# Editing a minibinder against a P27 family phage terminase small subunit

The target is the small subunit of a P27 family phage terminase, or possibly one domain of it.

Target sequence: MKMSDLKKQLLRQIDVNDQMELEKVERYLDLVRLYRKMDKAVKQYGPIVEGFNGTQTYLKTNPAIAQKVTISRAIIALGKDLNLDDLNGKVVTDNQDDYDESDLT

Starting binder sequence: HLSPEERRRRVDQLVEFLRELIEELRQEEEPVRKARAAGAIIVIEGLIEAAEDGASRGQLISFVRLFKDVLSPDDYRSILSTIIRLLN

Backbone model:
């Protein structure tokens, strides 16, 4: 879903005369943008990266994974606060191919 | 139509399952598998917190799907099926 389409959908679900709800929509959009940036980093570099301990390399999990988790939890919490009961993967991802309905069978 | 008490009990069962999975992942000793397990543990801990904070069944399913590339195929499937079974 494009960010502009997401914003339009969110604005239809709130009272646009309520400045607090408008600020929450902007925060929600910022979180989705940040999520997509971290998701791209995991896809580009993979779930495992090299760390450095000054003189030696070692294997560690990609730190973007922890950021994605934190951001995803914040998106869930803000969606509940905005009464957006439908926080699915389609809203968060830029590409519908990242969402596979067959995973539920 | 689960009562609040029954839903809390089912969330506790889900959390117990997830914590057992974390303990299995902590047993990995081979460097590549250990690094992958560390990423999976981070995701599962986030899922536990979301469940304890009252996330809906759909929100928990959507959360897990966002991390399909981080979880092993077996863990991904077992987590999803457990959420569906317990919180239907």
């Amino acid at each position: 879903m494009k960010m502009s389409d997401l914003k339009k959908q969110l604005l239809r679900q709130i009272d646009v005369n309520d400045q607090m709800e408008l600020e929450k929509v902007e925060r929600y959009l910022d979180l989705v943008r940040l999520y997509r940036k971290m998701d791209k980093a995991v896809k580009q570099y993979g779930p495992i990266v090299e760390g450095f301990n000054g003189t030696q390399t070692y294997l560690k999990t990609n730190p973007a994974i922890a950021q994605k988790v934190t951001i995803s939890r914040a998106i869930i919490a803000l969606g509940k606060d905005l009464n957006l009961d439908d926080l699915n993967g389609k809203v968060v991802t830029d590409n519908q191919d990242d969402y596979d309905e067959s995973d539920l069978t | 139509h689960l009562s609040p008490e029954e839903r809390r009990r089912r969330v506790d069962q889900l959390v117990e399952f997830l914590r057992e999975l974390i303990e299995e992942l902590r047993q990995e000793e081979e460097p590549v598998r250990k690094a992958r397990a560390a990423g999976a543990i981070i995701v599962i801990e986030g899922l536990i917190e979301a469940a304890e904070d009252g996330a809906s069944r759909g929100q928990l399913i959507s959360f897990v799907r966002l991390f399909k590339d981080v979880l092993s195929p077996d863990d991904y499937r077992s987590i999803l099926s457990t959420i569906i079974r317990l919180l239907n």

None of these binders has been made or tested, so every structure and binding effect is a prediction.

## Round 1: A35R and I61Q

Binder A35, in helix 2, rests against the target's strand residues I48, L59 and K60, while I61, in helix 3, touches target L104. Once both edits are made, the predicted interaction is badly undermined.

The variant has no reliable placement on the target. Burying arginine's charge or losing isoleucine's nonpolar contact could each be costly, and the pair doesn't separate them. The starting design remains the running best.

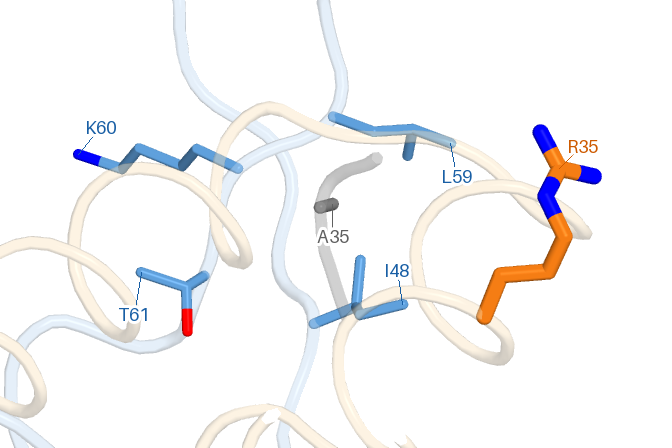
A35R overlaid on the earlier pose near target I48, L59, K60 and T61, with the old side chain gray, the new one orange and target residues blue. These views use one predicted model apiece and draw its polar contacts as dashes; the discussion ignores those that don't recur across predictions.

## Round 2: A50Q and F67W

Binder A50, in helix 2, only grazes target R73, and F67, in helix 3, lies against target K68 and V69. If these edits are made, binding is likely to be much poorer.

Again the model cannot settle on a binding arrangement. Both side chains grow, so crowding against the target helix is plausible, though either could be responsible. Neither is kept.

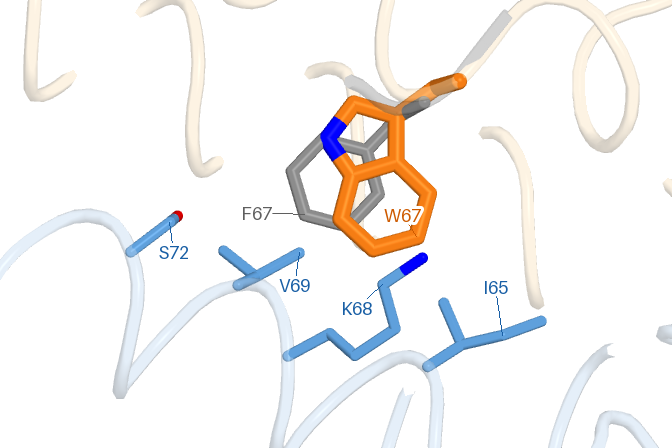
F67W beside target I65, K68, V69 and S72.

## Round 3: I42V

Binder I42, in helix 2, contacts target A66. Basically, trimming it to valine leaves predicted binding about where it was.

Valine still touches A66 and adds target V69, while elsewhere binder S62 loses target N88 and binder Y76 loses its hydrogen bond to target D103. Either branched nonpolar residue seems to suit this patch. I42 stays.

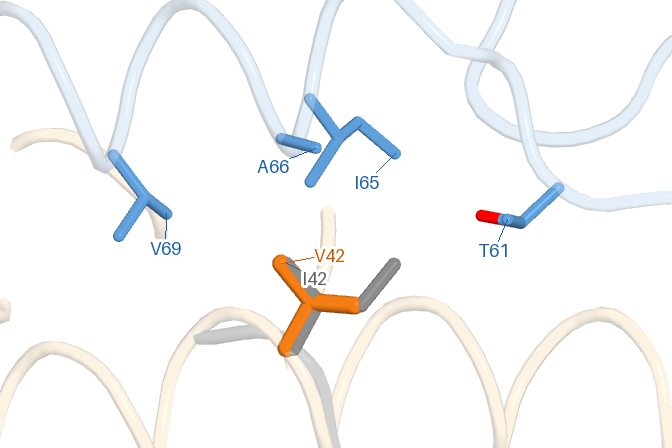
I42V with target T61, I65, A66 and V69.

## Round 4: A35V

This time binder A35, facing target I48, L59 and K60, changes alone. Once it becomes valine, the modelled interaction is roughly preserved.

Valine keeps those neighbors and reaches target T61. Helix 3 gains some contacts, but binder V32 loses target L59 and binder S62 loses target N88. The gains and losses may simply cancel, and the edit is not kept.

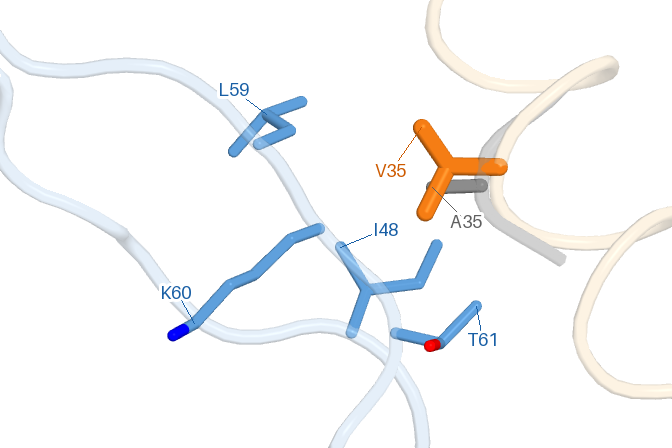
A35V against target I48, L59, K60 and T61.

## Round 5: A35L

Leucine now replaces the same alanine over target I48, L59 and K60. With A35L, binding is likely to be comparable to the running best.

The original contacts persist, and the residue's backbone hydrogen-bonds to target T61. Binder V32 again loses target L59. The site apparently accommodates extra nonpolar bulk without rewarding it, so A35 stays.

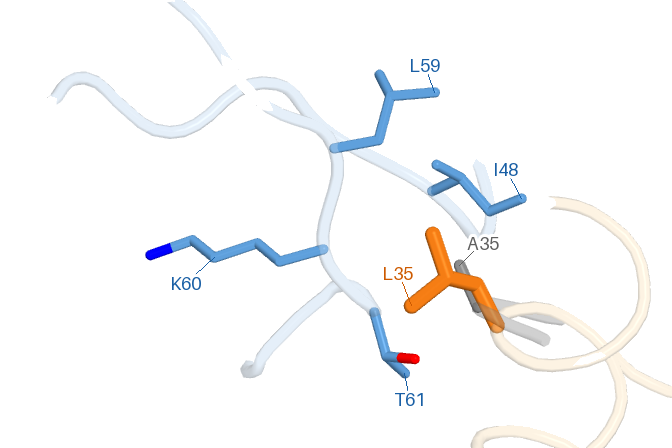
A35L against target I48, L59, K60 and T61.

## Round 6: A50V and R65E

Binder A50 just brushes target R73, and binder R65, in helix 3, leans on Y99 in the target's tail. Basically, this pair pushes predicted binding upward.

V50 sits against target R73 and I76. E65 has no lasting partner, and binder K68 and Y76 lose their interactions with target D103. Valine may fill a gap along the target helix, and those contacts with the acidic tail appear dispensable, but neither edit can take the credit alone. Both go into the new running best.

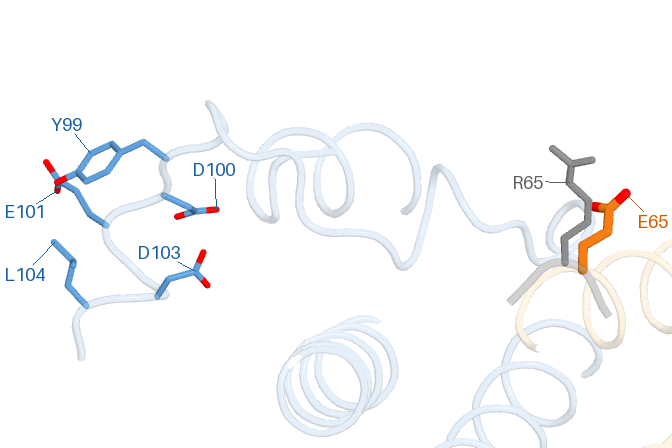
R65E near target Y99, D100, E101, D103 and L104.

## Round 7: R36F

Binder R36, in helix 2, lies against target I48. Once phenylalanine takes its place, the predicted interaction stays much as in the running best.

The ring touches I48 too, and binder S62 gains a hydrogen bond to the backbone of target G89. Arginine's carbon chain probably already supplies the cover that I48 needs. R36 stays.

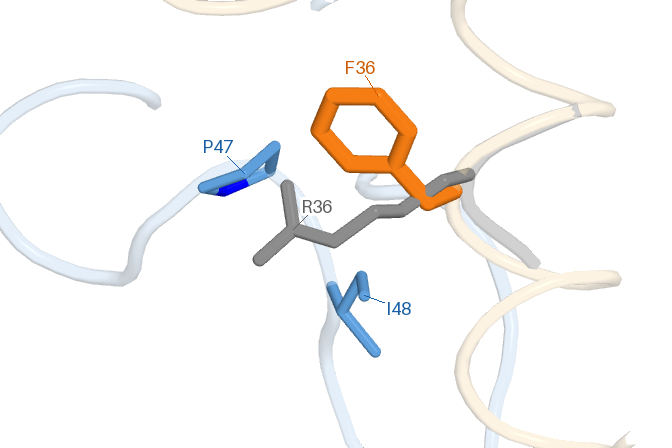
R36F beside target P47 and I48.

## Round 8: G58H

Binder G58, in helix 3, has only marginal contact with target D86. If it becomes histidine, binding is likely to be about the same.

Histidine hardly engages D86 either, which suggests that this position lies at the rim, with room but little to grip. The edit is not kept.

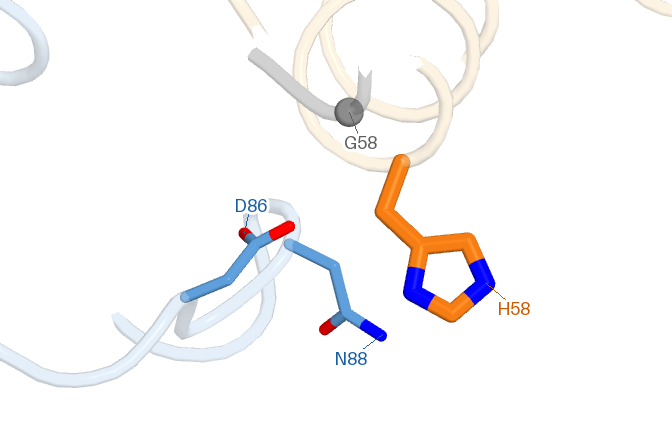
G58H near target D86 and N88.

## Round 9: E49W and V50G

In helix 2, binder E49 lies along target R73 and forms a salt bridge with it, while V50 touches target R73 and I76. Basically, these edits drive predicted binding sharply downward.

No dependable complex emerges. Tryptophan cannot replace the charge pairing, and glycine both removes a nonpolar contact and tends to loosen a helix. Any of these could matter, and both edits are dropped.

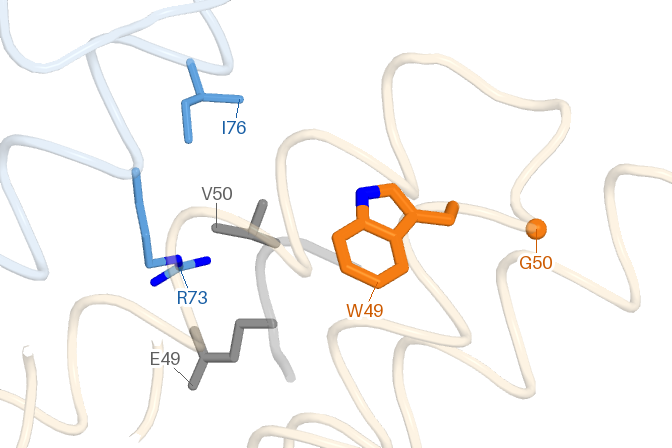
E49W and V50G overlaid on the earlier pose beside target R73 and I76.

## Round 10: V50E and L66A

Binder V50 covers target R73 and I76, and binder L66, in helix 3, nestles against target Y35 and L87. Once both edits are made, the predicted interaction is severely weakened.

The binder's position becomes uncertain. Glutamate might pair with R73, but it also brings charge next to nonpolar I76, and alanine probably leaves a hollow where leucine sat. Their separate effects are unknown, and neither is kept.

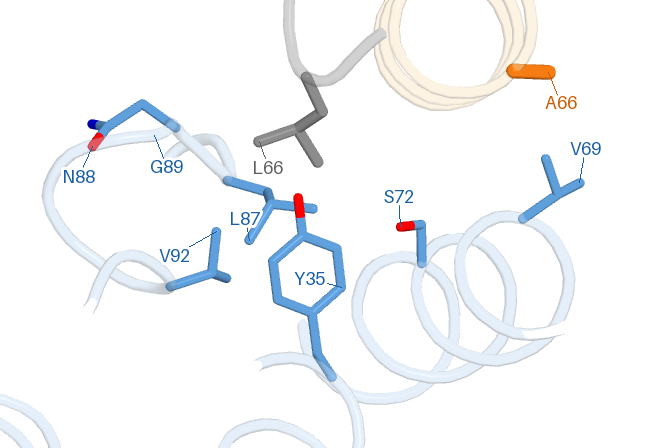
L66A overlaid on the earlier pose among target Y35, V69, S72, L87, N88, G89 and V92.

## Round 11: G46M

Binder G46, in helix 2, skims target V69 and R73. If methionine goes here, binding is likely to be far poorer.

M46 does contact both residues, so extra contact alone is no guarantee of improvement. The helices may approach too closely here to fit a side chain comfortably. G46 stays.

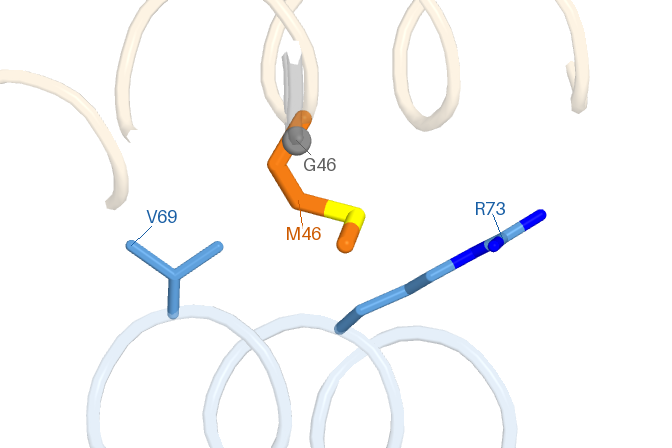
G46M facing target V69 and R73.

## Round 12: G46A

The same glycine, lightly touching target V69 and R73, now gains just a methyl group. Basically, G46A sends predicted binding a long way down.

Alanine meets V69, but binder I42 loses it, and new contacts appear from binder G39 to target T61 and binder E65 to target Y99. Since both small and large replacements fare badly, glycine probably permits a close fit that even a methyl disturbs. It stays again.

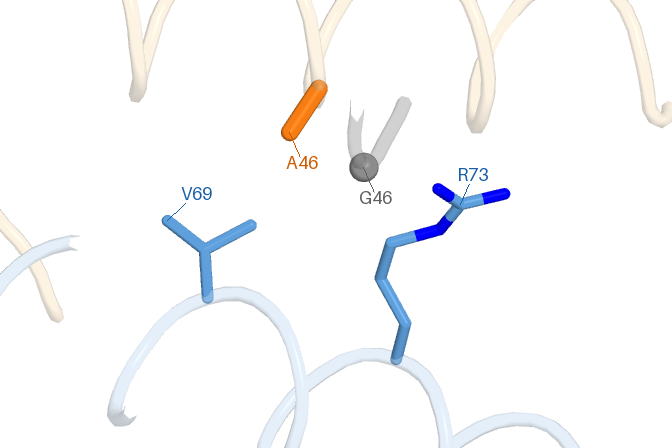
G46A facing target V69 and R73.

## Round 13: S56N and F63H

Binder S56, in the loop before helix 3, hydrogen-bonds to target D86, and F63, within that helix, presses against target S72 and I76. Once these edits are made, the modelled interaction is greatly undermined.

N56 scarcely reaches D86. H63 hydrogen-bonds to S72 but gives up the contact with I76. A smaller polar ring may be poor cover for that isoleucine, although the lost loop hydrogen bond could also contribute. Both edits are dropped.

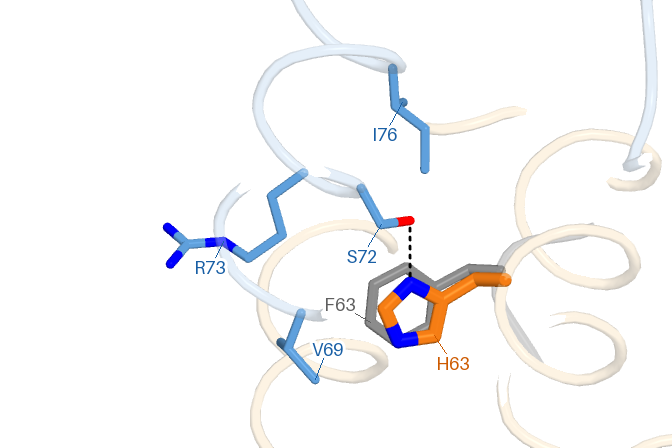
F63H with target V69, S72, R73 and I76.

## Round 14: F67N

In the running best, binder F67 lies across target K68, V69 and S72. If it becomes asparagine, binding is likely to be better.

N67 hydrogen-bonds to S72. Binder V43 now reaches target V69, binder F63 reaches target R73, and the backbone of binder L66 hydrogen-bonds to target Y35, although binder V50 loses target I76. A compact polar residue seems to satisfy the serine and let its neighbors settle. That would also fit the tryptophan result in round 2, though that edit was paired. F67N joins the running best.

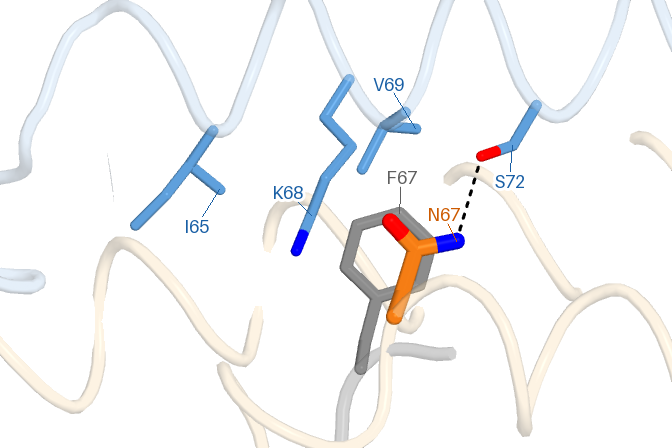
F67N beside target I65, K68, V69 and S72.

## Round 15: R36Q and Q59K

Binder R36 touches target I48, and binder Q59, in helix 3, touches target I76. Basically, this pair makes no real difference to predicted binding.

Q36 retains I48. K59 retains I76, reaches target G79 and K80, hydrogen-bonds to the backbone of target L84 and forms a salt bridge with target D86. Binder S56 also hydrogen-bonds to D86. The contacts don't explain the lack of improvement, though exposed polar interactions often yield little because water competes for them. Neither edit is kept.

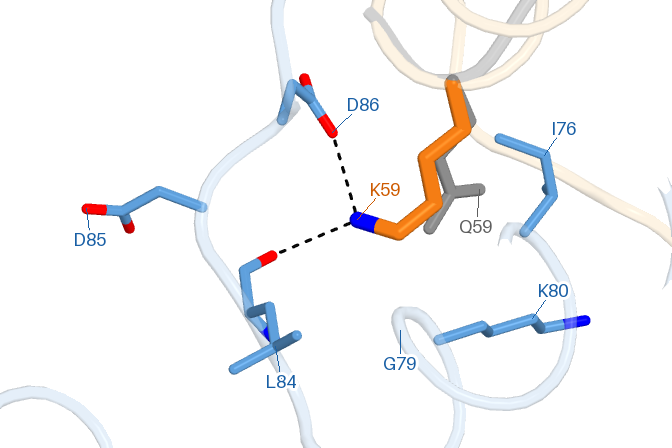
Q59K among target I76, G79, K80, L84, D85 and D86.

## Round 16: S62L

Binder S62, in helix 3, hydrogen-bonds to the backbone of target L87 and G89. Once it becomes leucine, the predicted interaction is essentially preserved.

L62 gives up those bonds and sits against target I76, L87 and N88. This looks like an even trade of polar contact for nonpolar contact, and S62 stays.

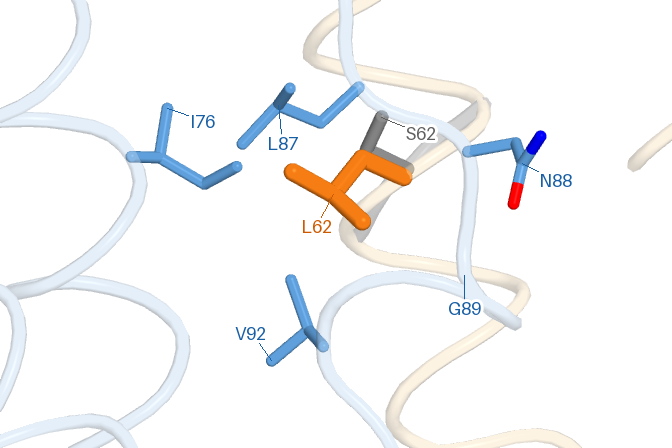
S62L with target I76, L87, N88, G89 and V92.

## The overall best design

The best design comes from round 14 and carries A50V, R65E and F67N. Its modelled interface is confident, and it is predicted to bind far better than the starting design.

Final binder sequence: HLSPEERRRRVDQLVEFLRELIEELRQEEEPVRKARAAGAIIVIEGLIEVAEDGASRGQLISFVELNKDVLSPDDYRSILSTIIRLLN

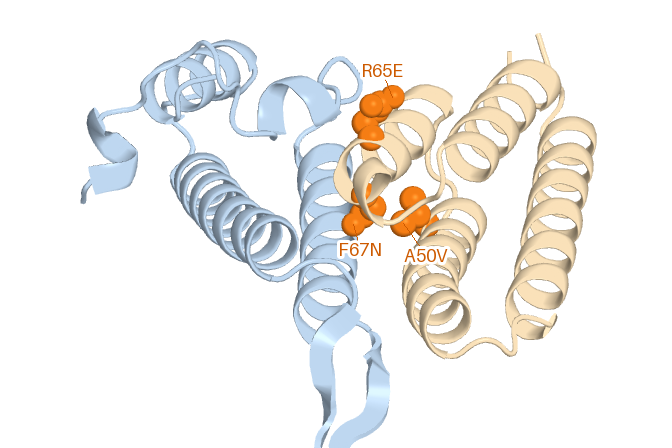
The whole final complex, with the target pale blue, the binder pale orange and side chains that differ from the start as orange spheres.

## What this target wants from a binder

The predictions favor a close fit of binder helices 2 and 3 against the target helix running from I65 to K80. The clearest single-edit lessons are to keep glycine at binder 46, opposite target V69 and R73, and to prefer asparagine over phenylalanine at binder 67, beside target S72.

Around these, the favored design has nonpolar residues at binder 42, 43, 50, 63 and 66. I42 and V43 cover target V69, V50 meets target R73, F63 spans target V69 to I76, and L66 reaches target Y35 and V92. Binder E49 supplies a salt bridge to target R73. The evidence for keeping E49, V50, F63 and L66 comes from paired edits, so their individual importance is less certain.

Other sites look permissive. Facing the target's strands, binder 35 accepts alanine, valine or leucine, and binder 36 accepts varied side chains that can cover target I48. Binder 42 tolerates valine, 58 histidine, 59 lysine (tried alongside R36Q) and 62 leucine, all without predicted gain. The best design also does without the original contacts to target Y99 and D103.

Above all, the predictions argue against adding a side chain at binder 46. More tentatively, they disfavor arginine at 35, tryptophan at 67, losing the charge at 49, and stripping nonpolar bulk from 50, 63 or 66.